Biochemist: An isoleucine on a strand of EPIC3, a cystatin-like cysteine protease inhibitor from Phytophthora, offers both its side chain and its backbone to an 81-residue minibinder.

The target: MAFTRSIALFAGLALAASSAQEATILGGYTQKNATSDDIELLTQATSSANMYNKNVDTRICLIAIENLETQTVAGTNYKFQVAGCPVETDDELGACDDRNCDYSSYNIVIFSQPWSDTIEVTSITPAEYQG

The starting binder: NFLFKLENDPKVSKYFGDAFQYNLGDDKTAAEQFLKENKDLVEKAVKLLYSDSEEDKKELEKLKKKMIKKLQKFRKKLKKQ

How do they meet?

Structural biologist: That isoleucine is the target's Ile65. The binder's second helix lies against it, while the fourth reaches the target's loops around Asp97 and Tyr103. All structures and outcomes here come from computation, not measurement.

Biochemist: How is binding affected by Lys65→Arg, in the binder's fourth helix?

Structural biologist: Very positively, the predictions say. Lysine rests against the target's Tyr103 and Tyr129. Arginine stays against Tyr103, hydrogen-bonds to its backbone and forms a salt bridge with the target's Asp102, probably because its broad guanidinium group can serve several partners. This becomes the working design.

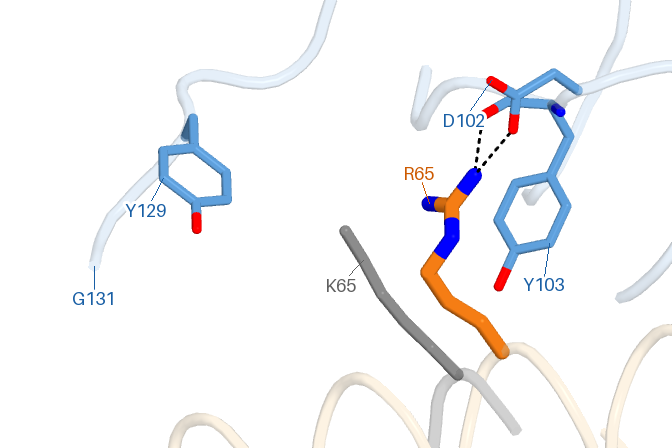
Lys65→Arg near the target's Asp102, Tyr103 and Tyr129, with the old side chain gray, the new one orange and target residues blue. These views use one predicted model apiece and draw its polar contacts as dashes; the description keeps to bonds found in a majority of the models.

Biochemist: Is the Tyr22→Gln mutant going to bind worse?

Structural biologist: Yes, far worse, by prediction. From the second helix, tyrosine covers the target's Ile39, Ile63, Ala64 and Ile65. The mutant has no reliable placement, and I infer that a slimmer, polar side chain cannot cover this hydrophobic patch.

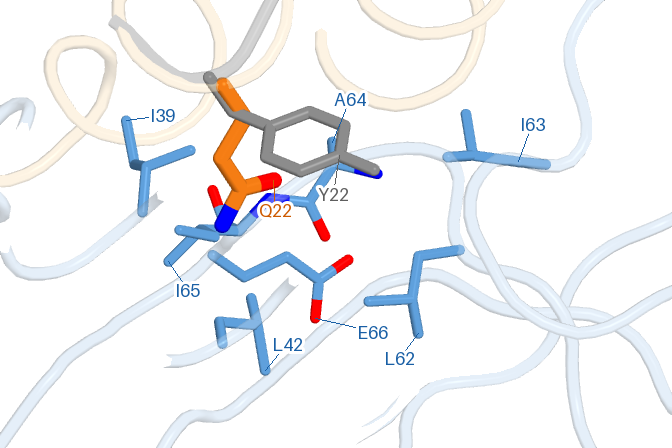
Tyr22→Gln overlaid on the earlier pose, near the target's Ile39, Ile63, Ala64 and Ile65.

Biochemist: Does Asn23→Thr, next door, improve binding?

Structural biologist: No, predicted binding falls sharply. Asparagine hydrogen-bonds to the backbone of the target's Ile63, whereas threonine leaves the docking uncertain. Its hydroxyl may sit too close to the helix to reach.

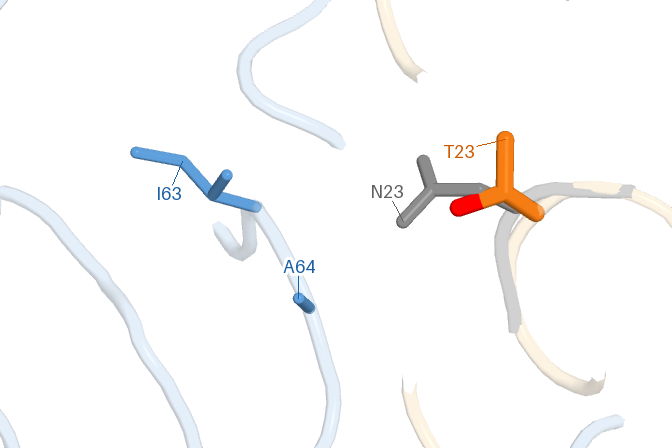
Asn23→Thr near the target's Ile63 and Ala64.

Biochemist: Is binding diminished by Arg65→Gln?

Structural biologist: Yes, greatly, as modelled, and no dependable pose emerges. Glutamine is shorter and neutral, so it cannot reproduce the salt bridge to the target's Asp102. With lysine intermediate, both charge and shape seem to matter.

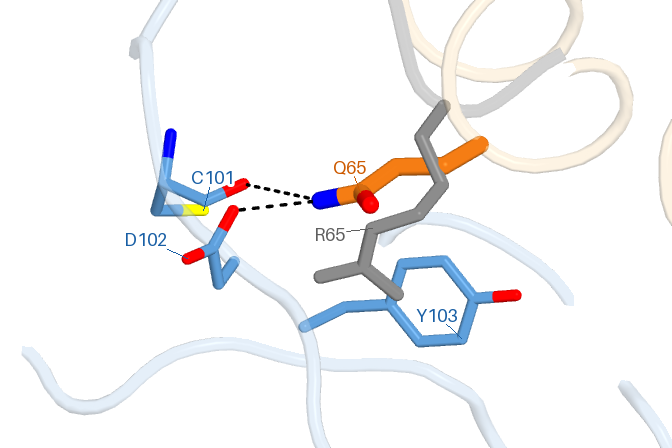
Arg65→Gln near the target's Asp102 and Tyr103.

Biochemist: Does Gln21→Asn make a better binder?

Structural biologist: No, a much worse one is predicted. This second-helix glutamine leans on the target's Ile39. Asparagine is a methylene shorter and less suited to helices, either of which might explain why the complex no longer settles.

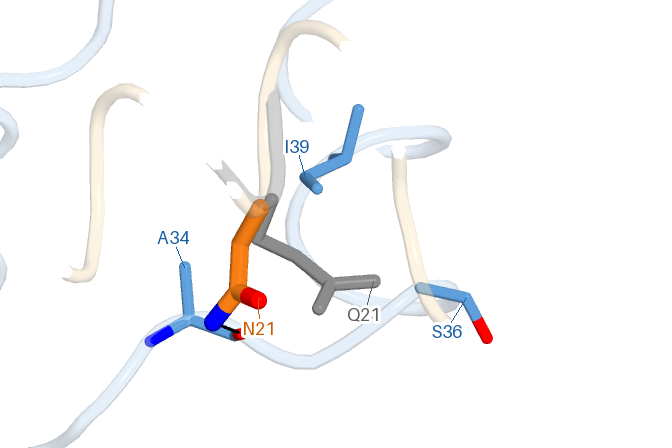
Gln21→Asn near the target's Ser36 and Ile39.

Biochemist: What does Ser13→Gln, earlier in that helix, do to binding?

Structural biologist: It lowers predicted binding. In the working design serine only grazes the target's Asn33, as does glutamine, so the contacts don't explain the loss.

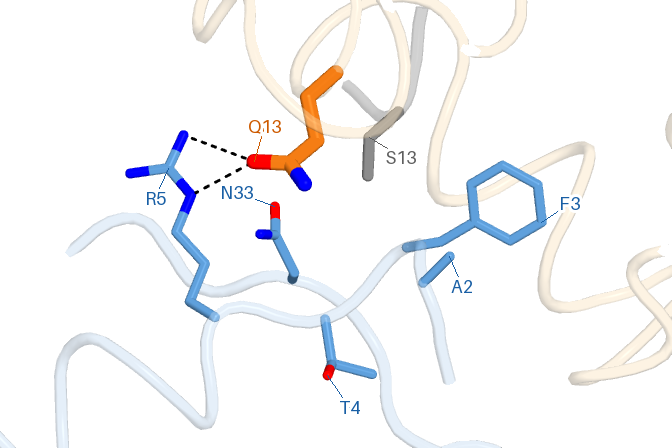
Ser13→Gln near the target's Asn33, Thr4 and Arg5.

Biochemist: Will the Lys58→Arg mutant bind worse?

Structural biologist: No, it is expected to bind about equally. Neither side chain makes lasting contact with the target from this part of the fourth helix, and the charge is unchanged. Lysine stays.

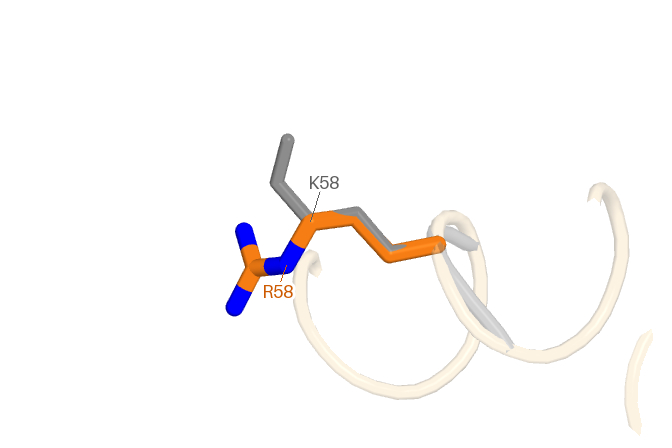
Lys58→Arg with the old binder overlaid on the new pose and no target residue close enough to draw.

Biochemist: Does Lys64→Pro help binding?

Structural biologist: No, computed binding is far worse. Lysine merely brushes the target's Glu66 and Tyr103, yet the mutant has no convincing pose. Proline lacks the backbone hydrogen a helix needs, so it probably distorts the fourth helix right beside the binder's Arg65.

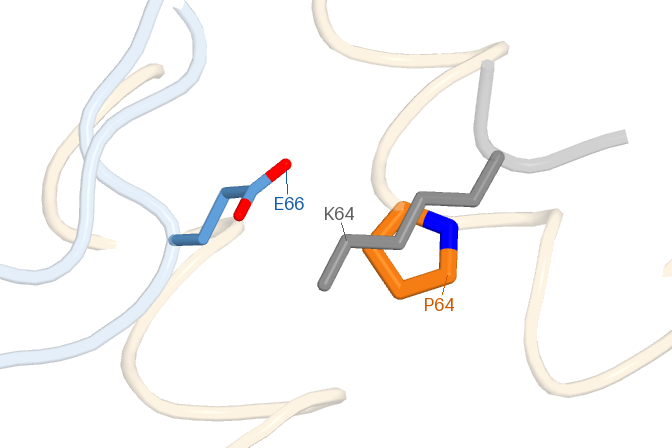
Lys64→Pro overlaid on the earlier pose, near the target's Glu66.

Biochemist: Is binding reduced in the Asp18→Lys mutant?

Structural biologist: Yes, heavily, in the prediction. This second-helix aspartate hydrogen-bonds to the backbone of the target's Ala34 and nestles against that residue and Ile65. Lysine gives no trustworthy pose, perhaps because it is too long and its amine cannot accept a hydrogen bond.

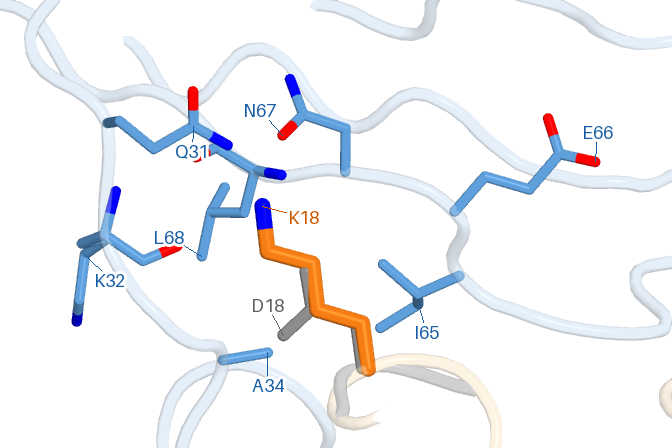
Asp18→Lys overlaid on the earlier pose, near the target's Lys32, Ala34 and Ile65.

Biochemist: Does Ala19→Glu give a better binder?

Structural biologist: No, a far poorer one, computationally, with uncertain docking. Alanine forms a backbone-to-backbone hydrogen bond with the target's Ile65. So close an approach presumably leaves little room for glutamate, and the target's nearby Glu66 could repel it.

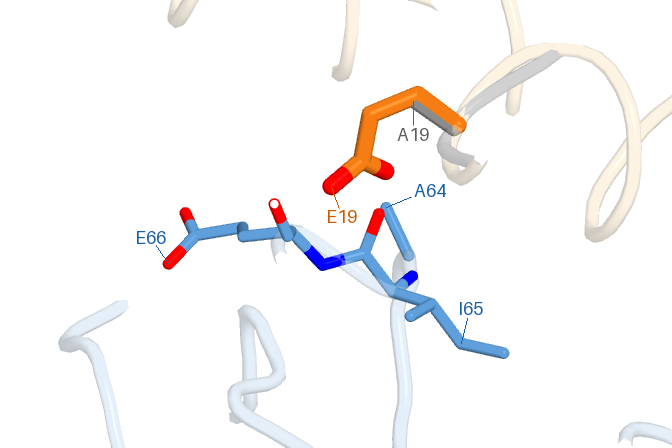
Ala19→Glu overlaid on the earlier pose, near the target's Ala64, Ile65 and Glu66.

Biochemist: How is binding affected by Asp27→Ile together with Gln72→Lys?

Structural biologist: Very negatively, as predicted, and the pose becomes unreliable. Asp27 sits in a binder loop without regular target contact. Gln72, in the fourth helix, touches the target's Ile63 and hydrogen-bonds to its Arg99 backbone. Losing that is a plausible cause, but the substitutions can't be judged separately.

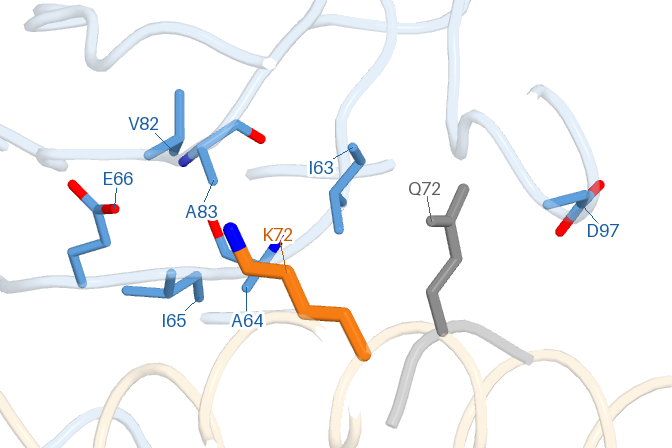
Gln72→Lys overlaid on the earlier pose, near the target's Ile63 and Asp97.

Biochemist: Is Lys76→Arg, further along that helix, going to bind worse?

Structural biologist: No, it is predicted to bind better. Lysine makes a salt bridge with the target's Asp98. Arginine instead lies against the target's Asp97 and hydrogen-bonds to the Asp97 and Arg99 backbones and to Asn100. The binder's Arg75 also regains a salt bridge with Asp97, though its Lys69 loses a hydrogen bond. Guanidinium seems well matched to this loop's oxygens, and the substitution joins the working design.

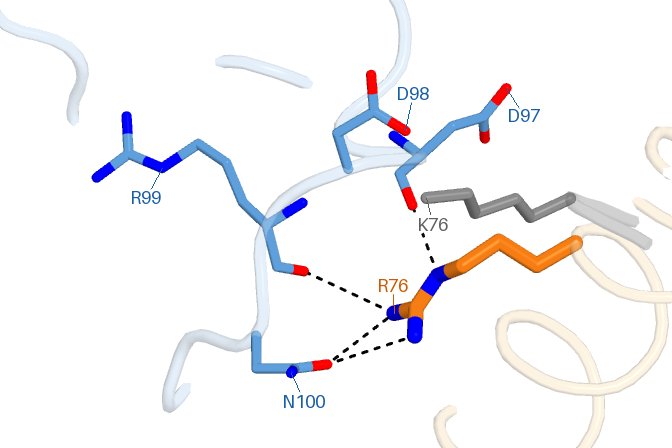
Lys76→Arg near the target's Asp97, Asp98, Arg99 and Asn100.

Biochemist: Does Gln72→Trp strengthen binding?

Structural biologist: No, modelled binding drops steeply, with no credible pose. Glutamine now hydrogen-bonds to the target's Cys96 and Arg99 backbones while touching Ile63. A bulky indole probably neither fits there nor replaces the amide's bonds.

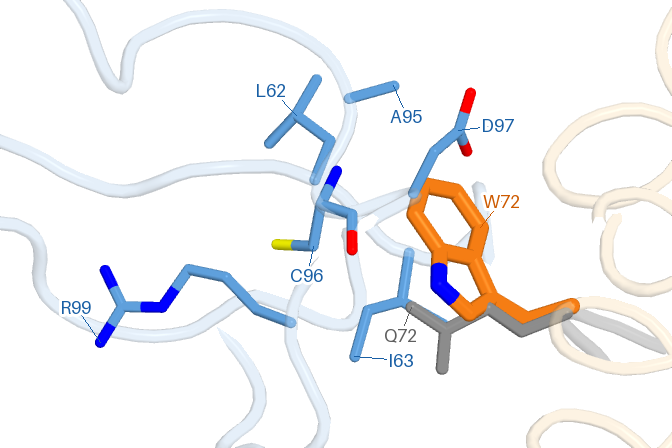
Gln72→Trp overlaid on the earlier pose, near the target's Ile63, Cys96 and Arg99.

Biochemist: Is binding diminished by Lys64→Arg?

Structural biologist: No, predicted binding is about the same. Lysine hardly reaches the target's Glu66, while arginine rests on it and hydrogen-bonds to its backbone. Added contacts evidently need not bring a gain, and lysine stays.

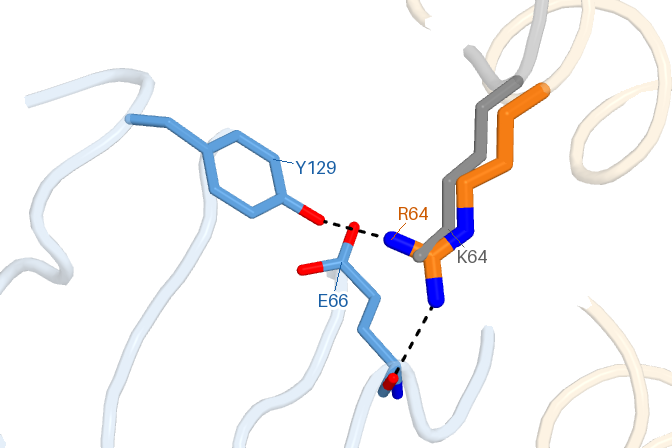
Lys64→Arg near the target's Glu66 and Tyr129.

Biochemist: Do Asp18→Asn and Glu61→Lys together make a better binder?

Structural biologist: Yes, the predictions say they do. Asparagine keeps aspartate's hydrogen bond to the target's Ala34 backbone and its contact with Ile65, but loses the bond to Leu68 and the packing against Ala34. In the fourth helix, glutamate touches the target's Tyr129; lysine adds a backbone hydrogen bond there and contact with Gln130. The binder's Tyr15 and Lys64 also reach the target's terminal Gly131. Shedding negative charge may suit this acidic target, but neither substitution can be credited alone. Both enter the working design.

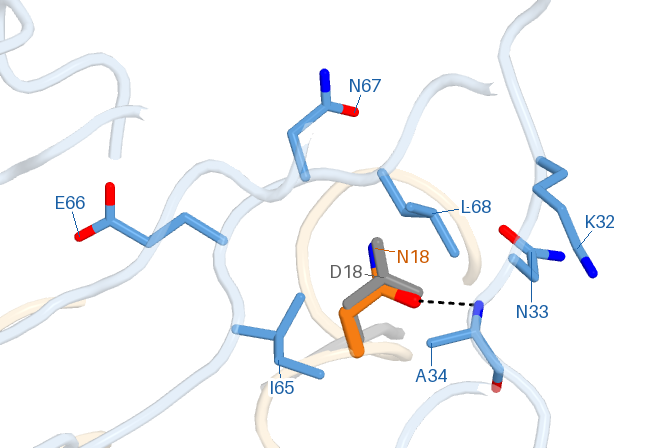
Asp18→Asn near the target's Ala34, Ile65 and Leu68.

Biochemist: How does binding respond to Asn18→Lys?

Structural biologist: Very poorly, in the model. Asparagine's hold on the target's Ala34 and Ile65 gives way to an uncertain pose. Lysine fares badly in place of either aspartate or asparagine, suggesting a need for a short hydrogen-bond acceptor.

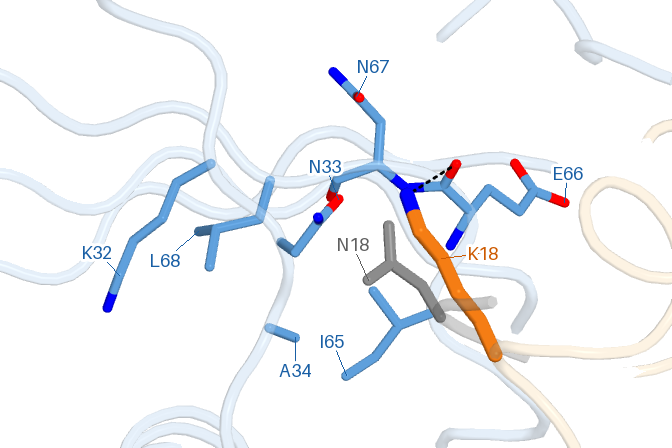
Asn18→Lys near the target's Lys32, Ala34 and Ile65.

Biochemist: Will Asn18→Ile with Lys61→Ile bind worse?

Structural biologist: Yes, far worse by prediction, with no settled pose. Isoleucine cannot copy asparagine's side-chain hydrogen bond to the target's Ala34, and it may lie less well than lysine along the target's Tyr129 and Gln130. Either substitution could be responsible.

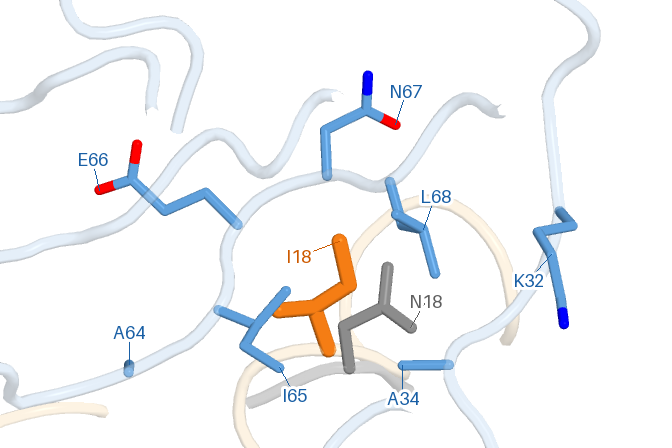
Asn18→Ile overlaid on the earlier pose, near the target's Ala34 and Ile65.

Biochemist: Does Asn23→Val improve binding?

Structural biologist: No, expected binding is much weaker. Valine loses the hydrogen bond to the target's Ile63 backbone and only skims Ile63 and Ala64. The binder's Ile68 also loses contact with the target's Ala64, and its Gln72 loses the bonds to Cys96 and Arg99. Like threonine, valine is branched near the backbone and lacks an amide, so asparagine's bond may help seat the wider interface.

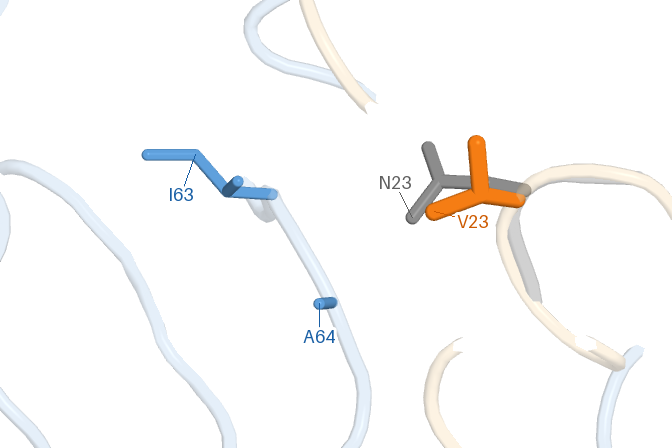
Asn23→Val near the target's Ile63 and Ala64.

Biochemist: Which design is best overall?

Structural biologist: The one carrying Asp18→Asn, Glu61→Lys, Lys65→Arg and Lys76→Arg. It is predicted to bind far better than the start, with a confidently modelled interface.

Its sequence: NFLFKLENDPKVSKYFGNAFQYNLGDDKTAAEQFLKENKDLVEKAVKLLYSDSEEDKKELKKLKRKMIKKLQKFRRKLKKQ

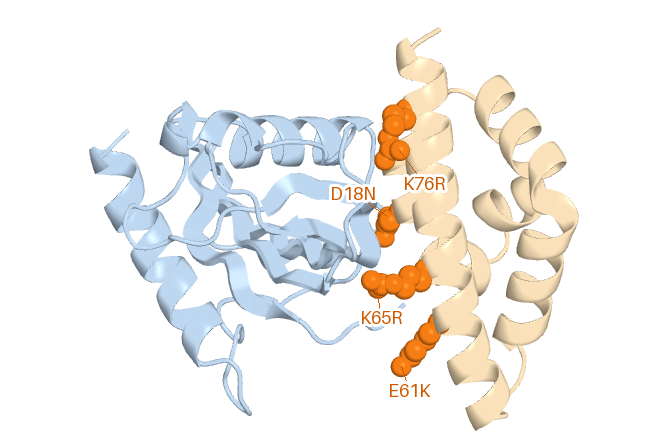
The final complex, with the target pale blue, the binder pale orange and side chains that differ from the start as orange spheres.

Biochemist: So what does this target want from a binder?

Structural biologist: On the second helix, the predictions favor aromatic Tyr22 over the target's hydrophobic patch, Gln21 against its Ile39, small Ala19 beside its Ile65, and short hydrogen-bonding side chains at 18 and 23 to meet its backbone. On the fourth, they favor arginines at 65 and 76 facing the target's Asp102 and Asp97, with Gln72 bonding to the loop backbone. Lys61 is supported only in combination with Asn18.

They disfavor long side chains at 13, 18 and 19, shorter replacements at 21 and 22, threonine or valine at 23, glutamine at 65, bulk at 72 and proline within the fourth helix. Arginine appears useful where it engages the acidic loop, and brings no predicted gain at 58 or 64.